Researcher: The target is a LysR family transcriptional regulator from Bacillota, possibly just one domain: MDLKELITFRTIIQEGTFSKSAMKLNYAQSTITNQIQRLERELGILLFKRGWDAELTPAGKIFAEEVDKLIAHWNFVSDQAKSLQKEEIGQLNIGIMCS

The starting binder is a nanobody: QVQLVESGGGLVQAGGSLRLSCAASRRLESYWPMAWFRQAPGKEREFVAKIRLLFSSTTYGDSVKGRFTISRDKGKNTVYLQMDSLKPEDTAVYYCAARKGSGDIEEVSRVSYWGQGTQVTVSS

Folding the sequences together gives this model.
Amino acid sequence: MDLKELITFRTIIQEGTFSKSAMKLNYAQSTITNQIQRLERELGILLFKRGWDAELTPAGKIFAEEVDKLIAHWNFVSDQAKSLQKEEIGQLNIGIMCS
Amino acid sequence: QVQLVESGGGLVQAGGSLRLSCAASRRLESYWPMAWFRQAPGKEREFVAKIRLLFSSTTYGDSVKGRFTISRDKGKNTVYLQMDSLKPEDTAVYYCAARKGSGDIEEVSRVSYWGQGTQVTVSS
Repeated sequence: MDLKELITFRTIIQEGTFSKSAMKLNYAQSTITNQIQRLERELGILLFKRGWDAELTPAGKIFAEEVDKLIAHWNFVSDQAKSLQKEEIGQLNIGIMCS
Repeated sequence: QVQLVESGGGLVQAGGSLRLSCAASRRLESYWPMAWFRQAPGKEREFVAKIRLLFSSTTYGDSVKGRFTISRDKGKNTVYLQMDSLKPEDTAVYYCAARKGSGDIEEVSRVSYWGQGTQVTVSS
């Protein structure tokens, strides 16, 4: 599972269509579609309904809520790390977030 | 079933400001978009701005970008449209809208729920 795939997933939901998301990310729409299909294969679930632009499946809705929490927590951790740098305390190890 | 009620419309001079409110009858799911549309006399209803709680996303129509700000309260039941630097061409009935589901709401045909509208009149 790739961070870029999660960013693409979020962008599709933010923009409401695959085509608007491709434009925002400066990708071809086929690239966006392939990234989502790869994410779906890695998770073993469908995130978007077939034939319905950017409509989430029930599993997709649950996953999106968790991704929103993950991103919010990542931002919080990053902000705390910046504060620690001002106090000459070591910054957070980004590698810990990979597991 | 969701009911949307707009308020805050009125008469204002060009260059002025107004703040519209839209109260929903219940808390909506975070992935449902809400939006403002407007309809000027003799024109079709047009998209103004949308907001989605999930991922904190907002989008604006080109004619209002930089002048209007869409926002929500902490309870997720009320959406606001702050309208600054108003122009006579902003004169319209403003409608609150919501779409059941996660898709785009920028088209009238995609809207699931409409409010009754509130009149905004900008005098020159």

Where do they meet?

Modeller: On target helices spanning R10 to K20 and K61 to I71, and loops around G16 and E55. The binder's CDR2 sets L54 and F55 against the helices, CDR1 reaches target K61 and E65, and CDR3 forms backbone hydrogen bonds and salt bridges. Numbering is sequential along each chain, not an antibody scheme. Every structure and binding effect here is computed, not measured.

Researcher: What does L to Y at binder position 54 do?

Modeller: Predicted affinity decreases sharply. Leucine rests against target A64, E65 and D68, whereas the tyrosine variant cannot be placed reliably. The ring may be too bulky.

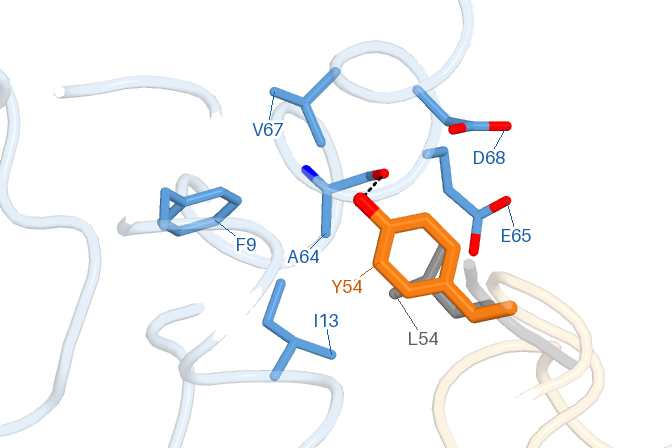
L to Y at position 54 near target A64, E65 and D68, with the old side chain gray, the new orange and target residues blue. Throughout, dashed lines are the polar contacts of just the one model drawn; the text goes by what most predictions agree on, which may be fewer bonds.

Researcher: And L to E at position 54?

Modeller: A large predicted loss, with no dependable pose. Glutamate would replace a hydrophobic contact with negative charge beside target E65 and D68, probably repelling them.

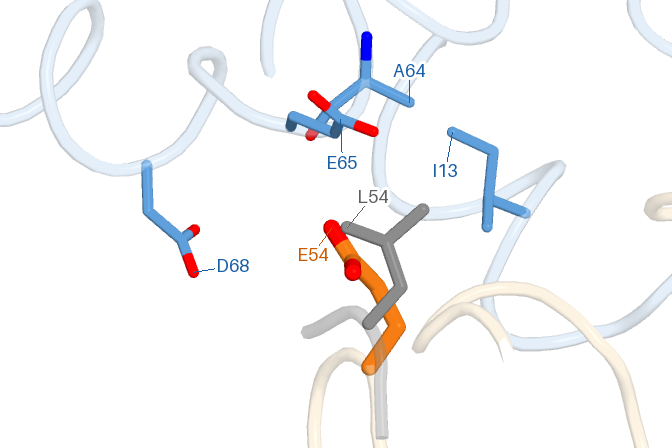
L to E at position 54, with target A64, E65 and D68.

Researcher: What about L to A at position 54?

Modeller: It is predicted to bind far worse, and its placement is uncertain. A methyl group is presumably too short to replace leucine's contacts.

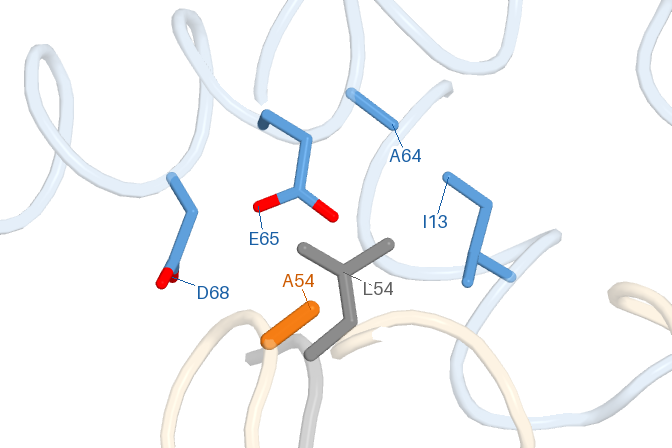
L to A at position 54, with target A64, E65 and D68.

Researcher: In CDR1, S to V at position 30?

Modeller: Predicted affinity is about unchanged. A hydrogen bond to target E65 becomes a packing contact, apparently an even trade. The starting design remains the running best.

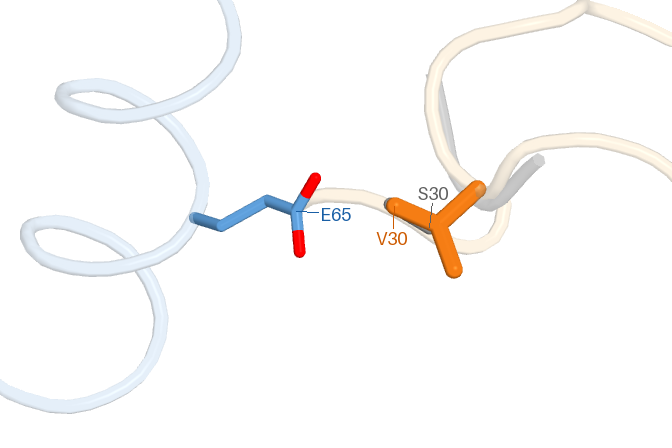
S to V at position 30, beside target E65.

Researcher: In CDR3, G to S at position 103?

Modeller: A predicted gain, so S103 joins the running best. Glycine's backbone hydrogen-bonds to target E55. Serine instead leans on E55 and bonds to the backbones of target G16 and D53, plausibly anchoring CDR3 to both loops.

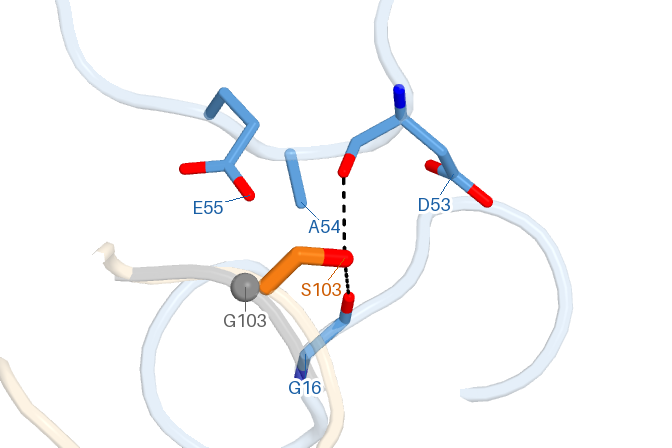
G to S at position 103, with target G16, D53 and E55.

Researcher: How does L to D at position 54 fare?

Modeller: It is much less likely to bind, by the model, which finds no convincing arrangement. Short, charged aspartate seems a poor substitute for leucine beside the target's acidic E65 and D68.

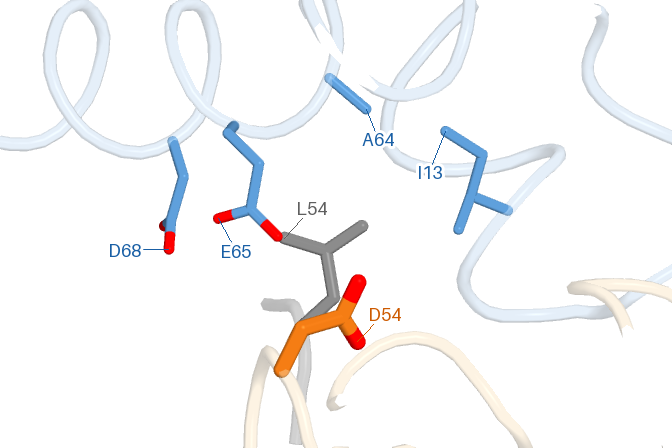
L to D at position 54, overlaid on the earlier pose, with target E65 and D68.

Researcher: Next door, F to V at position 55?

Modeller: Predicted affinity decreases greatly. The ring touches target R10, I13, Q14, A64, V67 and D68, spanning two helices. The valine variant has no reliable placement, perhaps because it lacks that reach.

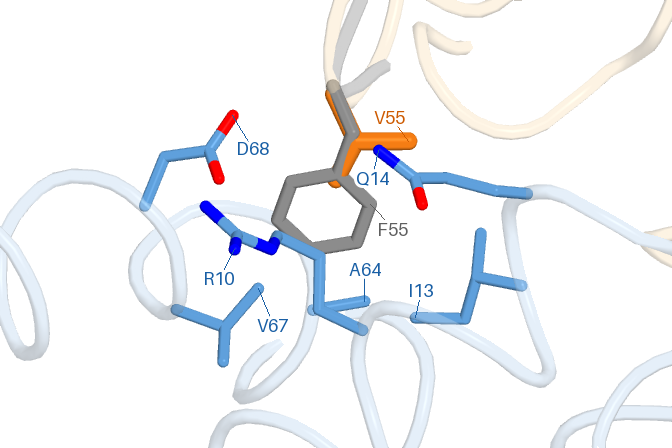
F to V at position 55, with target R10, I13, Q14 and V67.

Researcher: What about Y to F at position 31 with L to A at position 54?

Modeller: Together they bring a large predicted loss. F31 gives up tyrosine's hydrogen bond to target K61 but spreads onto I13, A64 and E65. The binder's A54 makes no steady contact, its S30 loses the bond to target E65, and its F55 leaves target A64 and V67. Alanine at 54 is costly alone, so F31 cannot be judged.

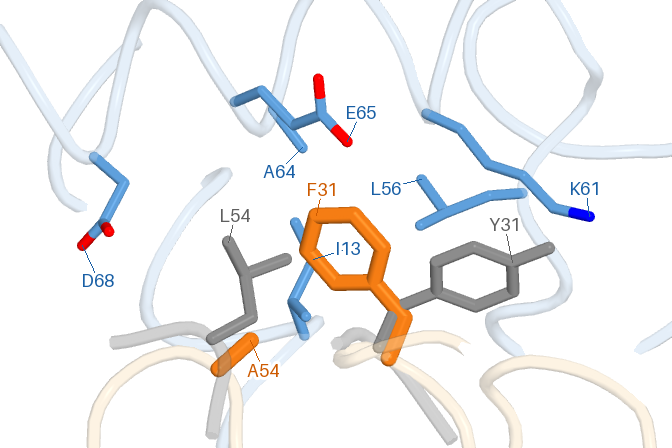
Y to F at position 31 and L to A at position 54, with target K61, A64 and E65.

Researcher: And R to P at position 99 with D to E at position 104?

Modeller: The pair is predicted to bind worse. Proline forfeits the salt bridge to target E55. E104 keeps the bridge to target K20 but loses the backbone bond to G16. Hydrogen bonds from binder Y31 and K50 also disappear. This trial cannot separate the two mutations.

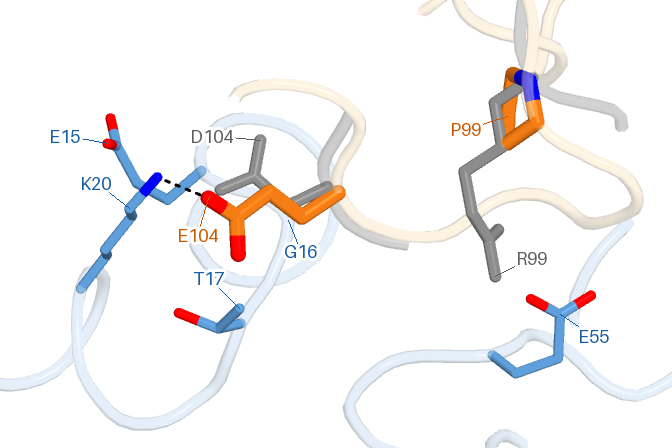
R to P at position 99 and D to E at position 104, with target G16, K20 and E55.

Researcher: What about L to R at position 53 with E to D at position 106?

Modeller: Predicted affinity increases, and both are carried forward. The contacts don't explain why: neither residue at binder position 53 steadily touches the target, either acid at 106 pairs with target K20, and binder F55 loses contact with target A64.

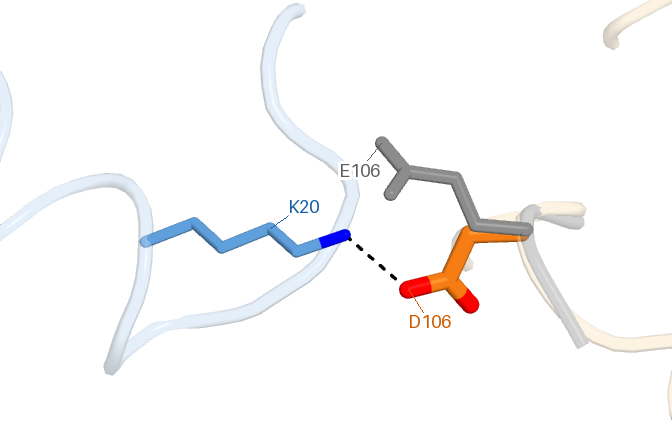
E to D at position 106, beside target K20.

Researcher: E to P at position 29?

Modeller: Predicted binding holds level, so the running best stands. Neither residue steadily engages the target, though binder F55 regains target A64.

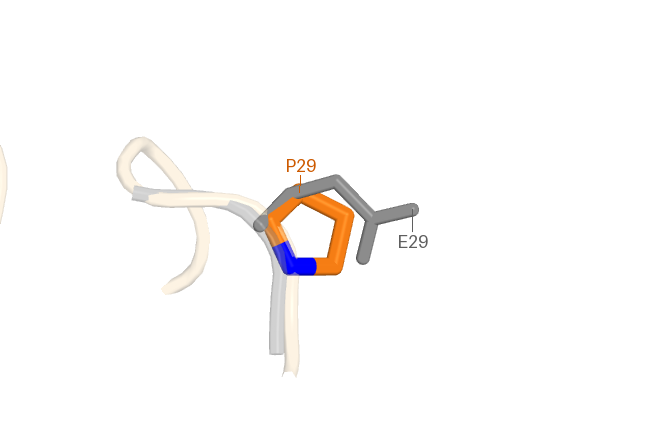
E to P at position 29, with no target residue close enough to draw.

Researcher: What does D to N at position 104 do?

Modeller: The model makes it less likely to bind. Asparagine keeps the backbone bond to target G16 and adds contact with T17, but loses the K20 salt bridge. The shapes are similar, so the charge probably matters.

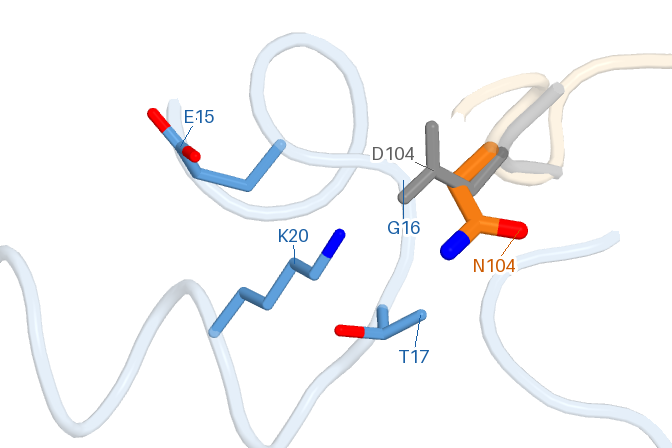
D to N at position 104, with target G16, T17 and K20.

Researcher: And F to D at position 55?

Modeller: The predicted loss is large, and no trustworthy pose emerges. A small acid near target D68 likely cannot replace the ring's broad nonpolar surface.

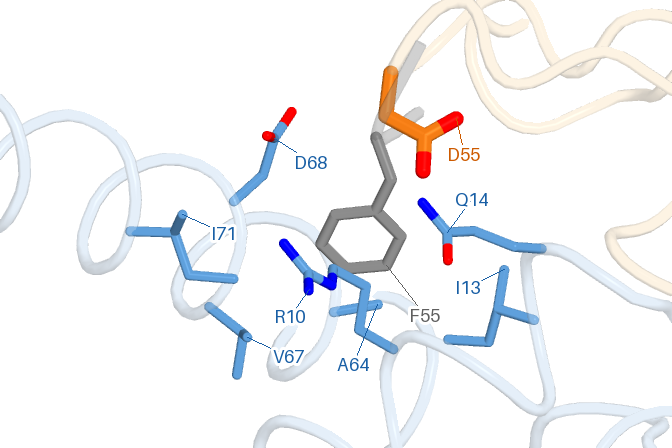
F to D at position 55, overlaid on the earlier pose, with target I13, V67 and D68.

Researcher: F to G at position 55?

Modeller: Predicted affinity decreases steeply. Glycine's backbone bonds to target Q14 and D68, but the ring's packing is gone, and binder L54 trades target A64, E65 and D68 for R10. New CDR1 contacts with target E65 apparently cannot compensate.

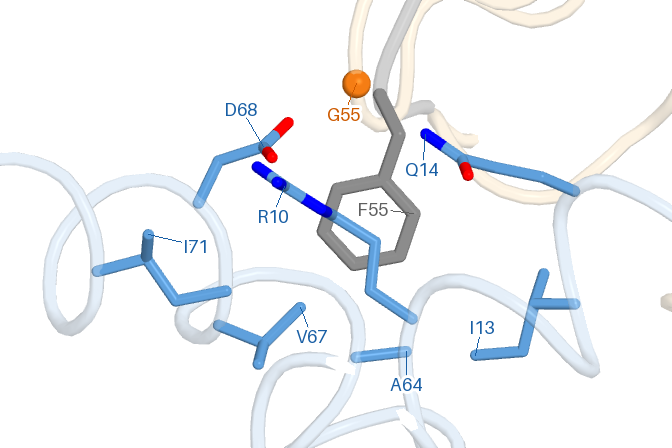
F to G at position 55, with target R10, Q14 and D68.

Researcher: How does Y to W at position 31 fare?

Modeller: It is predicted to bind better and becomes the running best. Tyrosine lies against target L56 and K61, tryptophan against K61 and E65. Its larger ring may cover those long side chains more fully.

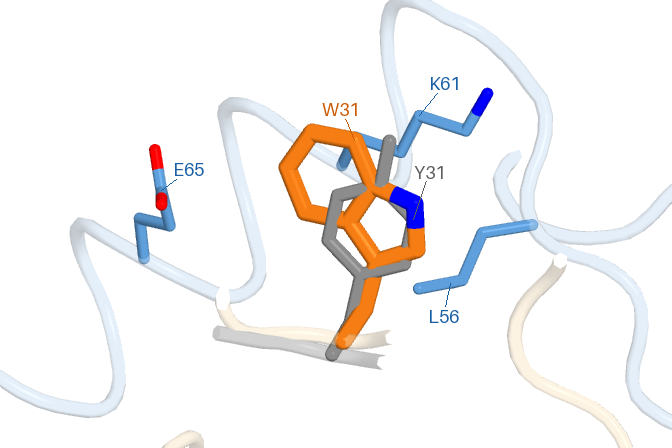
Y to W at position 31, with target L56, K61 and E65.

Researcher: D to S at position 106?

Modeller: There is little predicted change, and D106 stays. Serine only grazes target K20, and binder F55 loses contact with target Q14. This salt bridge seems dispensable, perhaps because binder D104 also pairs with K20.

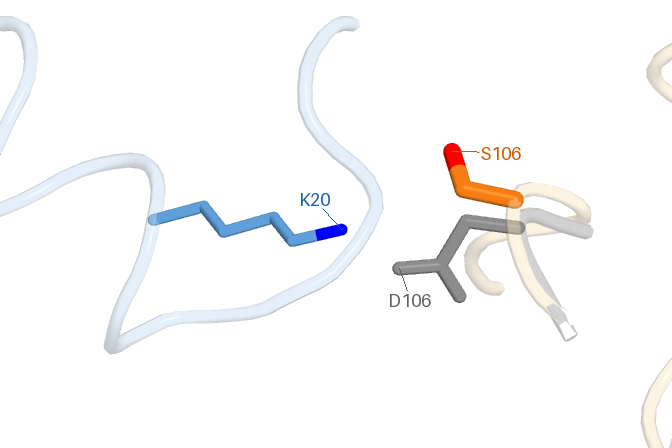
D to S at position 106, beside target K20.

Researcher: And S to R at position 103?

Modeller: A predicted loss. Arginine reaches target W52 and keeps E55 and D53, but drops the bond to G16. Binder K50 and S102 each lose a hydrogen bond, and R99 its salt bridge, suggesting the bulk disturbs its neighbours.

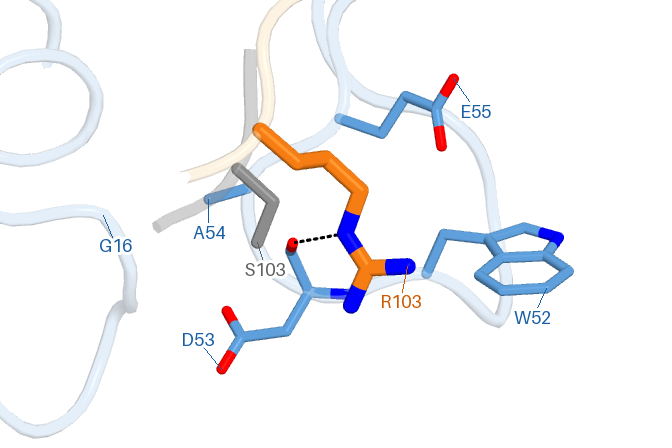
S to R at position 103, with target G16, W52, D53 and E55.

Researcher: What about S to D at position 103 with D to E at position 106?

Modeller: That variant is predicted to bind far worse and cannot be positioned with confidence. Aspartate would put negative charge where serine meets target D53 and E55. I suspect that mutation, since E106 pairs with target K20 in earlier designs, but this trial doesn't isolate it.

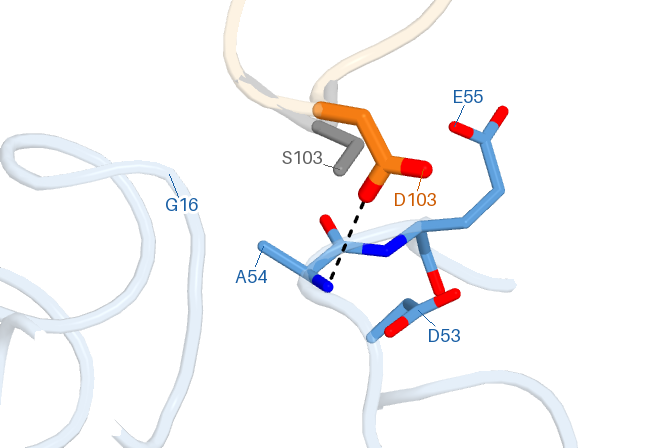
S to D at position 103, with target G16, D53 and E55.

Researcher: Which design is best overall?

Modeller: The one carrying W31, R53, S103 and D106. It is predicted to bind far better than the start, with moderate confidence in its interface: QVQLVESGGGLVQAGGSLRLSCAASRRLESWWPMAWFRQAPGKEREFVAKIRRLFSSTTYGDSVKGRFTISRDKGKNTVYLQMDSLKPEDTAVYYCAARKGSSDIDEVSRVSYWGQGTQVTVSS

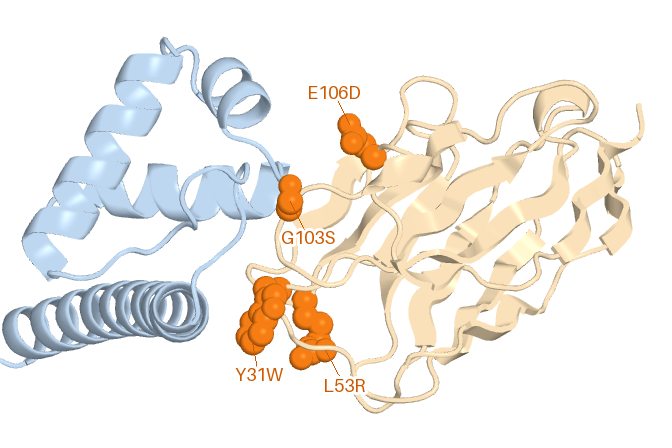
The final complex, with the target pale blue, the binder pale orange and side chains that differ from the start as orange spheres.

Researcher: What does this target want from a binder?

Modeller: The predictions favor a hydrophobic centre against the target's helices: leucine at binder position 54 and phenylalanine at 55. Around it, they favor tryptophan at 31 over target K61 and E65, a small hydrogen-bonding serine at 103 between the target loops, and aspartate at 104 facing target K20. Binder positions 29, 30 and 106 appear more tolerant, and the gain from R53 and D106 is seen only as a pair. The predictions argue against smaller or acidic residues at 54 and 55, tyrosine at 54, neutralizing 104, and bulk or probably negative charge at 103.